The binder covered a surface of the GMP/IMP nucleotidase from Motilimonas made up of helices rich in aromatic side chains and a loop near the C-terminus. The structures here were predicted, and every shift in binding was calculated from them rather than measured.

Target sequence: MIDWQNIDTVLLDMDGTLLDLHYDNHLWNHIVPQEYAKVNQLNLSQAKIALEQKYNQVEDSLSWYCYDFWTHTLGLDIYQIQHLNSDKIAWRKDALWFLQQLGSMNKRRVLLTNAHPEGVRVKNEKTQLCGYLDDVISTHSFGQPKEEQSLWQQVQQALGFDPARTLFIDDNELILQAAQTFGIAHLIAINTPDSSLVAKSFQHFASIDEFQALINPANNNDK

Starting nanobody (VHH): QVQLVESGGGLVQPGGSLRLSCAASGSVDLINITGWYRQAPGEQRESVASMSSGGVTYYADSVKGRFTISRDNAKNTVALQMNSLKPEDTAVYYCHARRLLRRFTLLYWGQGTQVTVSS

Computed backbone of the complex, before any changes:
Amino acid sequence: MIDWQNIDTVLLDMDGTLLDLHYDNHLWNHIVPQEYAKVNQLNLSQAKIALEQKYNQVEDSLSWYCYDFWTHTLGLDIYQIQHLNSDKIAWRKDALWFLQQLGSMNKRRVLLTNAHPEGVRVKNEKTQLCGYLDDVISTHSFGQPKEEQSLWQQVQQALGFDPARTLFIDDNELILQAAQTFGIAHLIAINTPDSSLVAKSFQHFASIDEFQALINPANNNDK
Amino acid sequence: QVQLVESGGGLVQPGGSLRLSCAASGSVDLINITGWYRQAPGEQRESVASMSSGGVTYYADSVKGRFTISRDNAKNTVALQMNSLKPEDTAVYYCHARRLLRRFTLLYWGQGTQVTVSS
């Protein structure tokens, strides 16, 4: 699937790729609605309706990733809530093993995430993931998310990676499309971002469950 | 406001068949109905059958060969054909859907439909 002789740099998404998206989905589908209901004296069903209306009103893509925006918009301390409810933060599948393999292969391992820097900090406290990476980039440092072409231009300038020799791995099809439009030559989707949910499919990108499929492709199906 | 509505549950004899259907209502353009879960009293909710937007299917081992998931794109519905039903298939069956938001996946569950397999 991947000819590693053609790869110098691996850009890696965090949530849903290296780390189990179950934490984030649990937080936003369960914890935040419970806290919103409590503060606003609503039942859970009413809270979920109100939250969905607020989600539908967000026009700016950068605001989705901003903890200050959501703290103000919801009237909840999102920084505290995500920190106090961090028990589900965990590695996804064989992601730790994969980072170690990339290190032994002398590949540049770059975290490229839309997550807020505080989110990265909390997840690093729980997993030590930054110790297995050569560069850690929150797109908040560039003021634009991975969905935007200008983000890719700025990251390329900052890192000096060659798009023709770069692998990008992410669980989001719109983000993979943006990377493809920019010219990243090697793109892999994650089809199992959340351990509690069944697999996704991708129409336009090759996808994997476990990272070993990229290293040991002959044995990725157990038989 | 998205709501999932299940139909087709009921009481059936062992060896019988039922067909469940799930439809989404509301602003449905970004919603992927992914399939069916079930929960028996005192048990955790488990995945029964799912279908990706590209048509890739999953079945729990306990239902393979007996249950078939299908999608009707014209009606935006997902159905579960359940054949050769056994008493252990007795549960509340829930339709499940996802909506990808930029930061997380918003999850939707139907209210559930009871399936009872009993002589």
């Amino acid at each position: 699937m991947i000819d590693w002789q053609n790869i110098d740099t691996v850009l890696l998404d965090m949530d849903g790729t290296l780390l189990d998206l179950h934490y984030d989905n649990h937080l936003w589908n369960h914890i935040v609605p419970q806290e919103y209901a409590k503060v606003n004296q609503l039942n859970l069903s009413q809270a979920k309706i109100a939250l969905e209306q607020k989600y539908n009103q967000v026009e700016d893509s950068l605001s989705w990733y901003c903890y200050d925006f959501w703290t103000h918009t919801l009237g909840l301390d999102i920084y505290q809530i995500q920190h106090l409810n961090s028990d589900k933060i965990a590695w996804r599948k064989d992601a730790l093993w994969f980072l170690q393999q990339l290190g032994s292969m002398n590949k540049r391992r770059v975290l490229l995430t839309n997550a807020h820097p505080e989110g990265v900090r909390v997840k690093n406290e729980k997993t030590q993931l930054c110790g297995y990476l050569d560069d850690v980039i929150s797109t908040h440092s560039f003021g634009q998310p991975k969905e935007e072409q200008s983000l890719w231009q700025q990251v390329q300038q900052a890192l000096g990676f060659d798009p023709a020799r770069t692998l990008f791995i992410d669980d989001n099809e719109l983000i993979l499309q943006a990377a493809q439009t920019f010219g990243i030559a090697h793109l892999i989707a994650i089809n199992t971002p959340d351990s509690s949910l069944v697999a996704k499919s991708f129409q336009h990108f090759a996808s994997i469950d476990e990272f070993q499929a990229l290293i040991n492709p002959a044995n990725n199906n157990d038989k | 406001q998205v709501q999932l509505v299940e139909s087709g549950g009921g009481l059936v004899q062992p060896g019988g068949s039922l067909r469940l259907s799930c439809a989404a209502s509301g602003s449905v353009d970004l919603i992927n109905i992914t399939g069916w879960y079930r929960q028996a009293p005192g048990e955790q909710r488990e995945s029964v059958a799912s279908m990706s937007s590209g048509g890739v299917t999953y079945y729990a081992d306990s239902v393979k060969g007996r249950f078939t998931i299908s999608r009707d794109n014209a009606k935006n519905t997902v159905a579960l054909q359940m054949n050769s039903l056994k008493p252990e298939d007795t549960a509340v069956y829930y339709c499940h859907a996802r909506r990808l938001l930029r930061r997380f996946t918003l999850l939707y569950w139907g209210q559930g439909t009871q399936v009872t397999v009993s002589s």

Numbering is sequential along each chain and follows no antibody scheme. In the starting model, the binder's CDR3 lay against target Trp28, Tyr55, Trp64 and Tyr65 and formed salt bridges with Glu52 and Glu147. CDR2 met the target loop around Val198 and Ser201. Each mutant was compared with the baseline, meaning the best design up to that point.

T105S with L107H, both in CDR3, was predicted to bind far worse. The backbone of binder Thr105 had hydrogen-bonded to target Asn25 and Asn29, while Leu107 had made a backbone bond to Asn29 and rested against target Leu197. The mutant could not be placed reliably, so its contacts were unknown. Losing a branched residue and a hydrophobic one may have unsettled this stretch. The starting design remained the baseline.

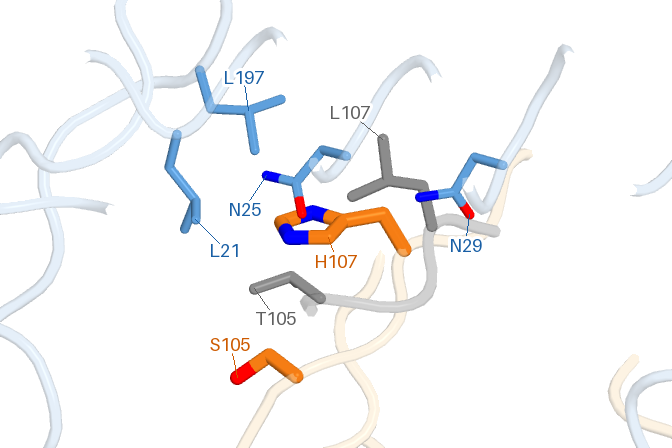
T105S and L107H overlaid on the starting pose near target Asn25, Asn29 and Leu197, with old side chains gray, new ones orange and target residues blue. These views use one predicted model apiece and draw its polar contacts as dashes; some don't hold up in repeat predictions, and the text doesn't count them.

With Y58R in CDR2 and R103I in CDR3, predicted affinity increased. Binder Arg103 had lain against target Trp28, Trp64 and Tyr67, hydrogen-bonding to the last. Isoleucine kept the tryptophans and exchanged Tyr67 for Tyr65, and a compact hydrophobic group plausibly suited this aromatic patch better than a charge. Arg58 grazed target Ala199 and Asp209, where tyrosine had made no lasting contact. Nearby, binder Phe104 gained target Asn29 and Leu106 lost Tyr55. Neither change was tested alone, and both were carried forward.

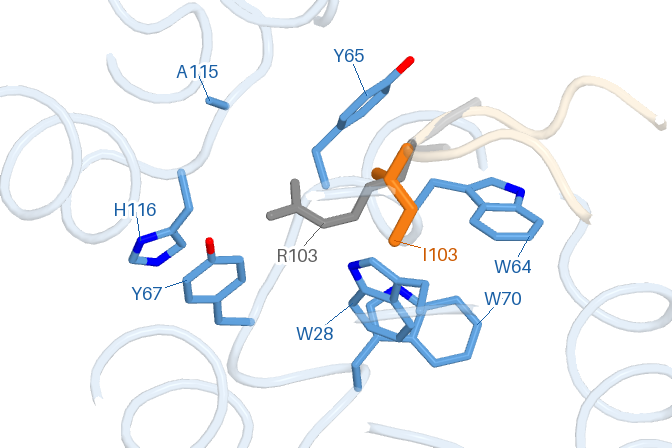
R103I among target Trp28, Trp64, Tyr65 and Tyr67.

The CDR3 pair L101V and I103L was expected to reduce affinity. Binder Leu101 had spanned target Tyr55 and Trp64, but the shorter valine reached only Trp64. Leu103 kept target Trp28 while losing Trp64 and Tyr65. Binder Leu106 also shifted from target Glu52 to Tyr55, and Phe104 lost Asn29. Both changes preserved hydrophobicity, so length and branching probably mattered here. Neither was kept.

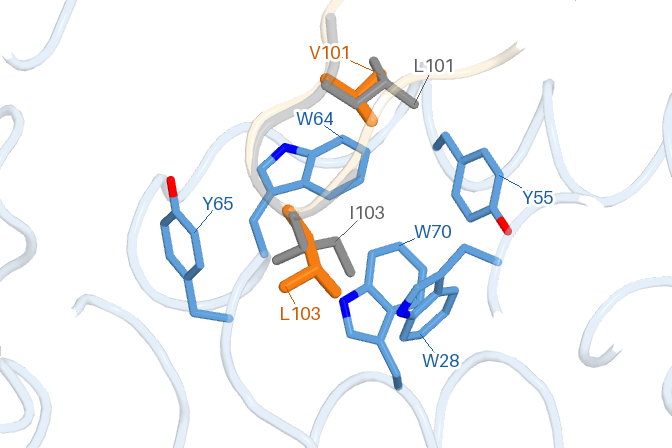
L101V and I103L beside target Trp28, Tyr55, Trp64 and Tyr65.

T34S in CDR1 and G54A in CDR2 left predicted affinity about the same. Binder Thr34 had only brushed target Val198, and serine made no steady contact. Gly54 had formed a backbone hydrogen bond with target Ser201, which faded to a light touch with alanine. These peripheral contacts apparently contributed little, and the baseline stood.

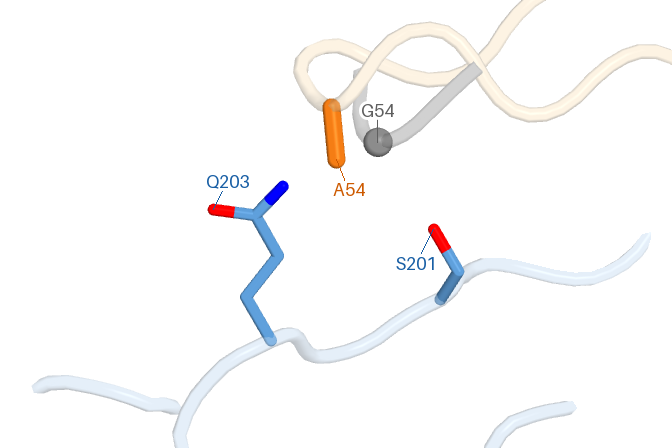
G54A next to target Ser201 and Gln203.

For R102Y with L107N, both in CDR3, predicted affinity decreased sharply. Binder Arg102 had stretched along target Ser61, Trp64 and Tyr65 and formed a salt bridge with Glu147, a charge pairing that tyrosine cannot supply. Asparagine at 107 would also offer less nonpolar surface to target Leu197. Either could have contributed, but no dependable pose emerged to show it, and the mutant was dropped.

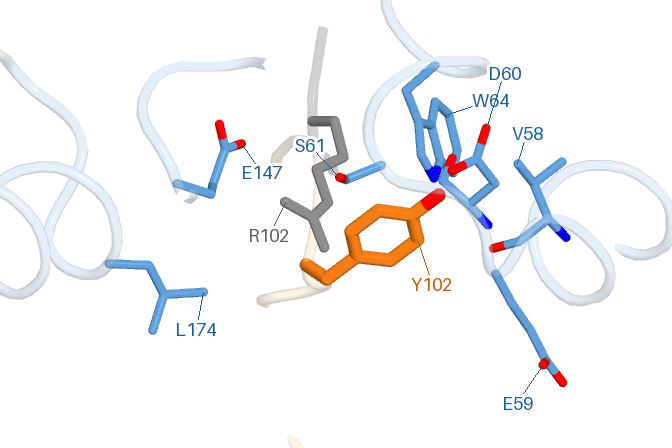
R102Y superimposed on the baseline pose near target Ser61, Trp64 and Glu147.

The mutant carrying L106P and Y108S, at the end of CDR3, was predicted to bind much worse. Both original side chains had pressed against target Glu52, and Tyr108 had hydrogen-bonded to it. Serine was probably too short to do the same, while proline could have distorted the backbone between binder residues 105 and 107, which bonded to target Asn29. The mutant's placement was too uncertain to confirm this, and the baseline stayed.

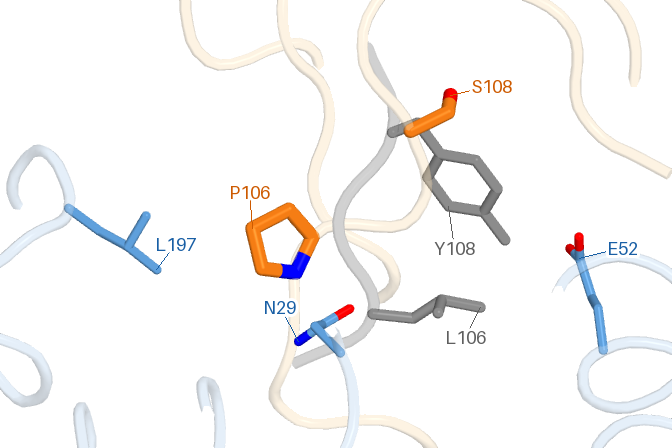
L106P and Y108S drawn on the baseline pose with target Asn29, Glu52 and Leu197.

S52L and S53N, neighbours in CDR2, made no appreciable difference to predicted binding. Leucine gave up the hydrogen bond from binder Ser52 to target Ser201 and only skimmed Val198, Ala199 and Ser201. Position 53 meanwhile went from a faint contact with Ser201 to a backbone hydrogen bond. The effects may have cancelled, or both may have been small. Neither change was retained.

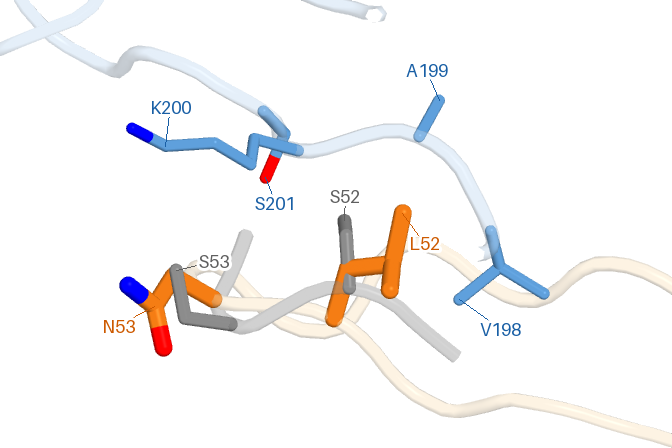
S52L and S53N along the target loop from Val198 to Ser201.

Combining S52Y in CDR2 with R98K in CDR3 was expected to reduce affinity greatly. Binder Arg98 had hydrogen-bonded to the backbone of target Val198 and Ala199, and Ser52 to Ser201. Since leucine had been tolerated at 52, losing the serine's bond seemed an insufficient explanation. The larger tyrosine may have crowded the loop, or lysine may have fitted poorly, but there was no trustworthy pose to judge from. The pair was discarded.

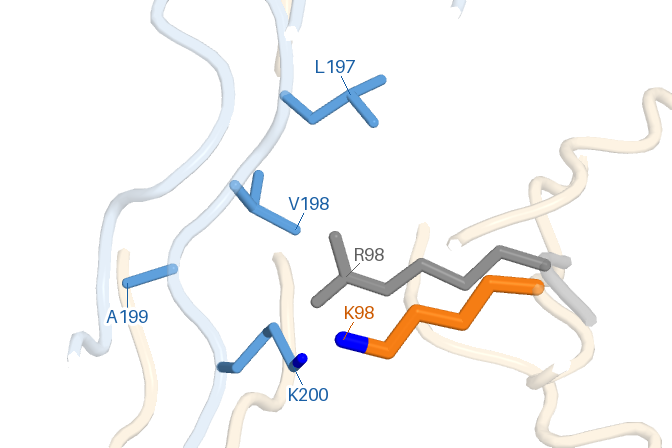
R98K placed on the baseline pose beside target Leu197 through Lys200.

L100N with L107Q, both in CDR3, was predicted to bind better. Gln107 preserved leucine's backbone bond to target Asn29 and its packing against Asn29 and Leu197. Binder position 100 merely traded a glancing contact with target Asn172 for one with Lys200. The contacts did not explain the gain, although polar amides might suit partly exposed sites better than leucines. Both changes joined the baseline.

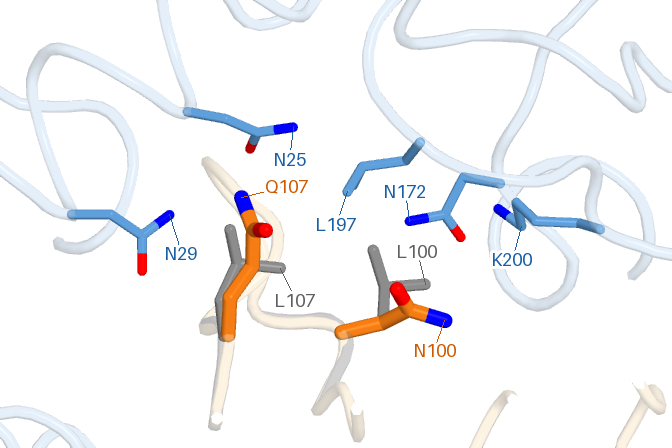
L100N and L107Q with target Asn29, Asn172, Leu197 and Lys200.

S50K in CDR2 together with T105S in CDR3 produced a large decrease in predicted affinity. Binder Ser50 had sat against target Val198, a plausibly awkward place for a long, charged lysine, and Thr105 had made backbone bonds to target Asn25 and Asn29. The mutant had no reliable binding geometry and was set aside. T105S had now appeared in two heavy losses, which cast suspicion on it without isolating it.

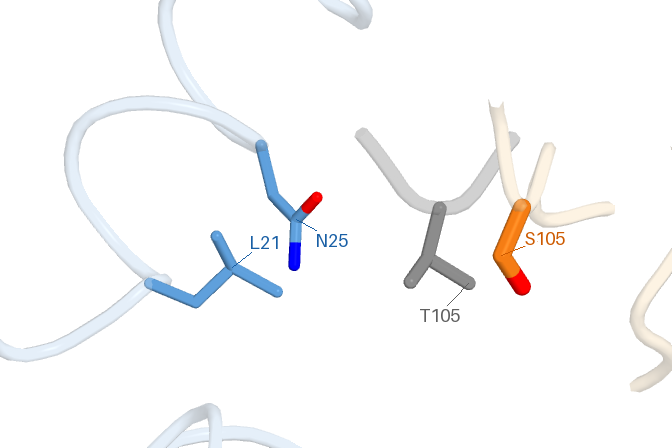
T105S overlaid on the baseline pose near target Leu21 and Asn25.

L30K in CDR1 and R98Q in CDR3 were together expected to enhance affinity. Lys30 lightly touched target Asn56, whereas leucine had had no steady partner. Gln98 lost arginine's bonds to the backbone of target Val198 and Ala199 and only grazed Leu197 and Val198. However, binder Ile33 now packed against Val198, Thr105 met Leu197, and Arg58 hydrogen-bonded to the backbone of target Lys200. This broader hold on the loop may have outweighed the lost bonds. Both changes were adopted.

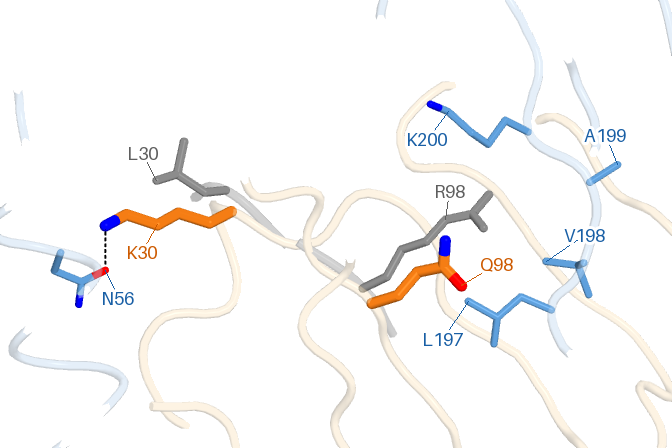
L30K and R98Q with target Asn56 and Leu197 through Lys200.

With L101T and T105R in CDR3, the nanobody was predicted to bind far worse. Thr101 kept target Trp64 but lost Tyr55, just as valine had. Arg105 retained its backbone bonds and gained a salt bridge to target Asp171, but it left Leu197 and lay against the positively charged Lys200. Binder Ile33 also lost target Val198. Poorer packing and charge repulsion probably outweighed the salt bridge and new hydrogen bonds from binder Ser52 to target Ser201 and from Arg102 to Tyr65. The baseline was unchanged.

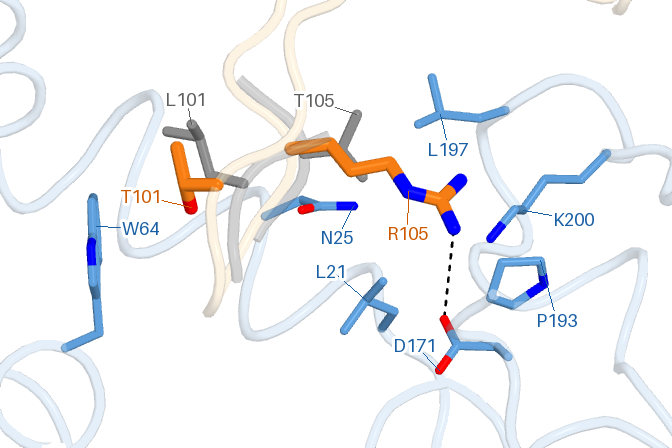
L101T and T105R amid target Asn25, Trp64, Asp171, Leu197 and Lys200.

R99N plus L106N, both in CDR3, decreased predicted affinity steeply. Binder Arg99 had formed a salt bridge with target Glu52 and a hydrogen bond with Asn56, while Leu106 had leaned on Glu52. Asparagine lacks both arginine's charge and leucine's hydrophobicity, so the hold on that helix was likely weakened, though no convincing pose was available to check. Neither change was kept.

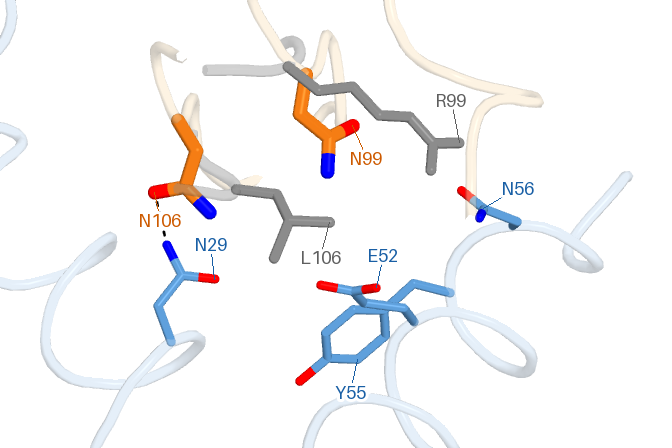
R99N and L106N mapped onto the baseline pose by target Glu52, Tyr55 and Asn56.

The CDR2 mutant S50L with R58L was predicted to bind worse. Both leucines contacted target Val198, as Ser50 already had, but Arg58's contact with Ala199 and its bond to the Lys200 backbone disappeared. Binder Ile33 lost Val198, framework Tyr37 lost its bond to that residue's backbone, and Gln107 lost target Leu197. Extra bulk around Val198 seemed to displace its other partners, and the baseline was retained.

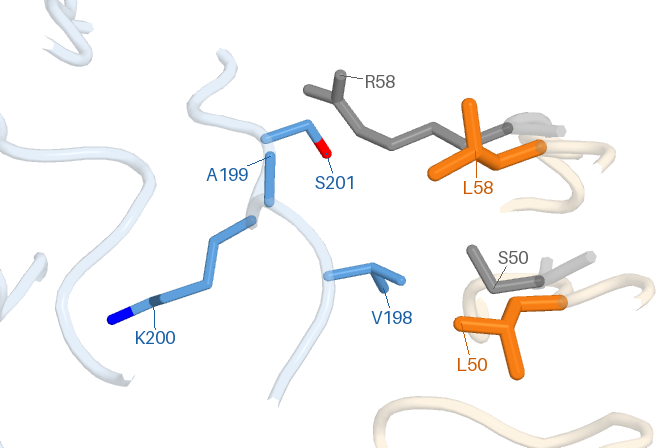
S50L and R58L facing target Val198 through Ser201.

The best design carried L30K, Y58R, R98Q, L100N, R103I and L107Q. It had a confidently modelled interface and was predicted to bind far better than the start.

Its sequence: QVQLVESGGGLVQPGGSLRLSCAASGSVDKINITGWYRQAPGEQRESVASMSSGGVTRYADSVKGRFTISRDNAKNTVALQMNSLKPEDTAVYYCHAQRNLRIFTLQYWGQGTQVTVSS

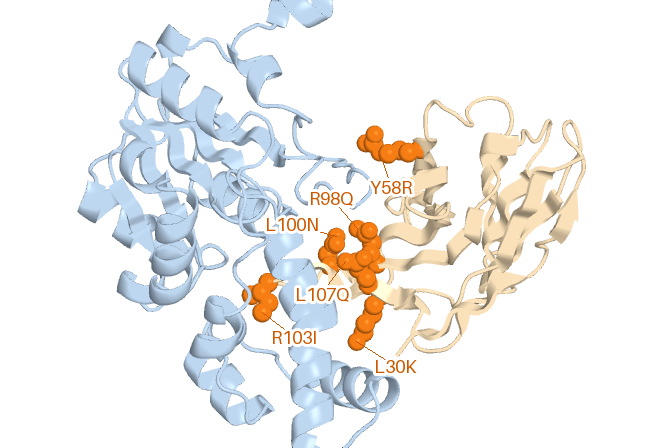
The whole final complex, with the target pale blue, the binder pale orange and side chains that differ from the start as orange spheres.

Overall, the predictions favored a CDR3 with well-fitted hydrophobic side chains on the aromatic helices: binder Leu101, Ile103 and Phe104 against target Trp28, Tyr55, Trp64 and Tyr65. Around these they favored arginines at 99 and 102 for target Glu52 and Glu147, Leu106 and Tyr108 beside Glu52, and Thr105 and Gln107 presenting their backbone to the target's Asn25 and Asn29 patch. The target loop was best held by distributed contacts from binder Ile33, Tyr37, a small Ser50 and Arg58, with glutamine at 98, while positions 34 and 52 to 54 tolerated some variation.

Because the changes came in pairs, each individual preference remained an inference. With that caveat, the predictions argued against shortening binder residue 101, replacing Thr105 with serine or arginine, enlarging residue 50, or removing the partners of target Glu52 and Glu147.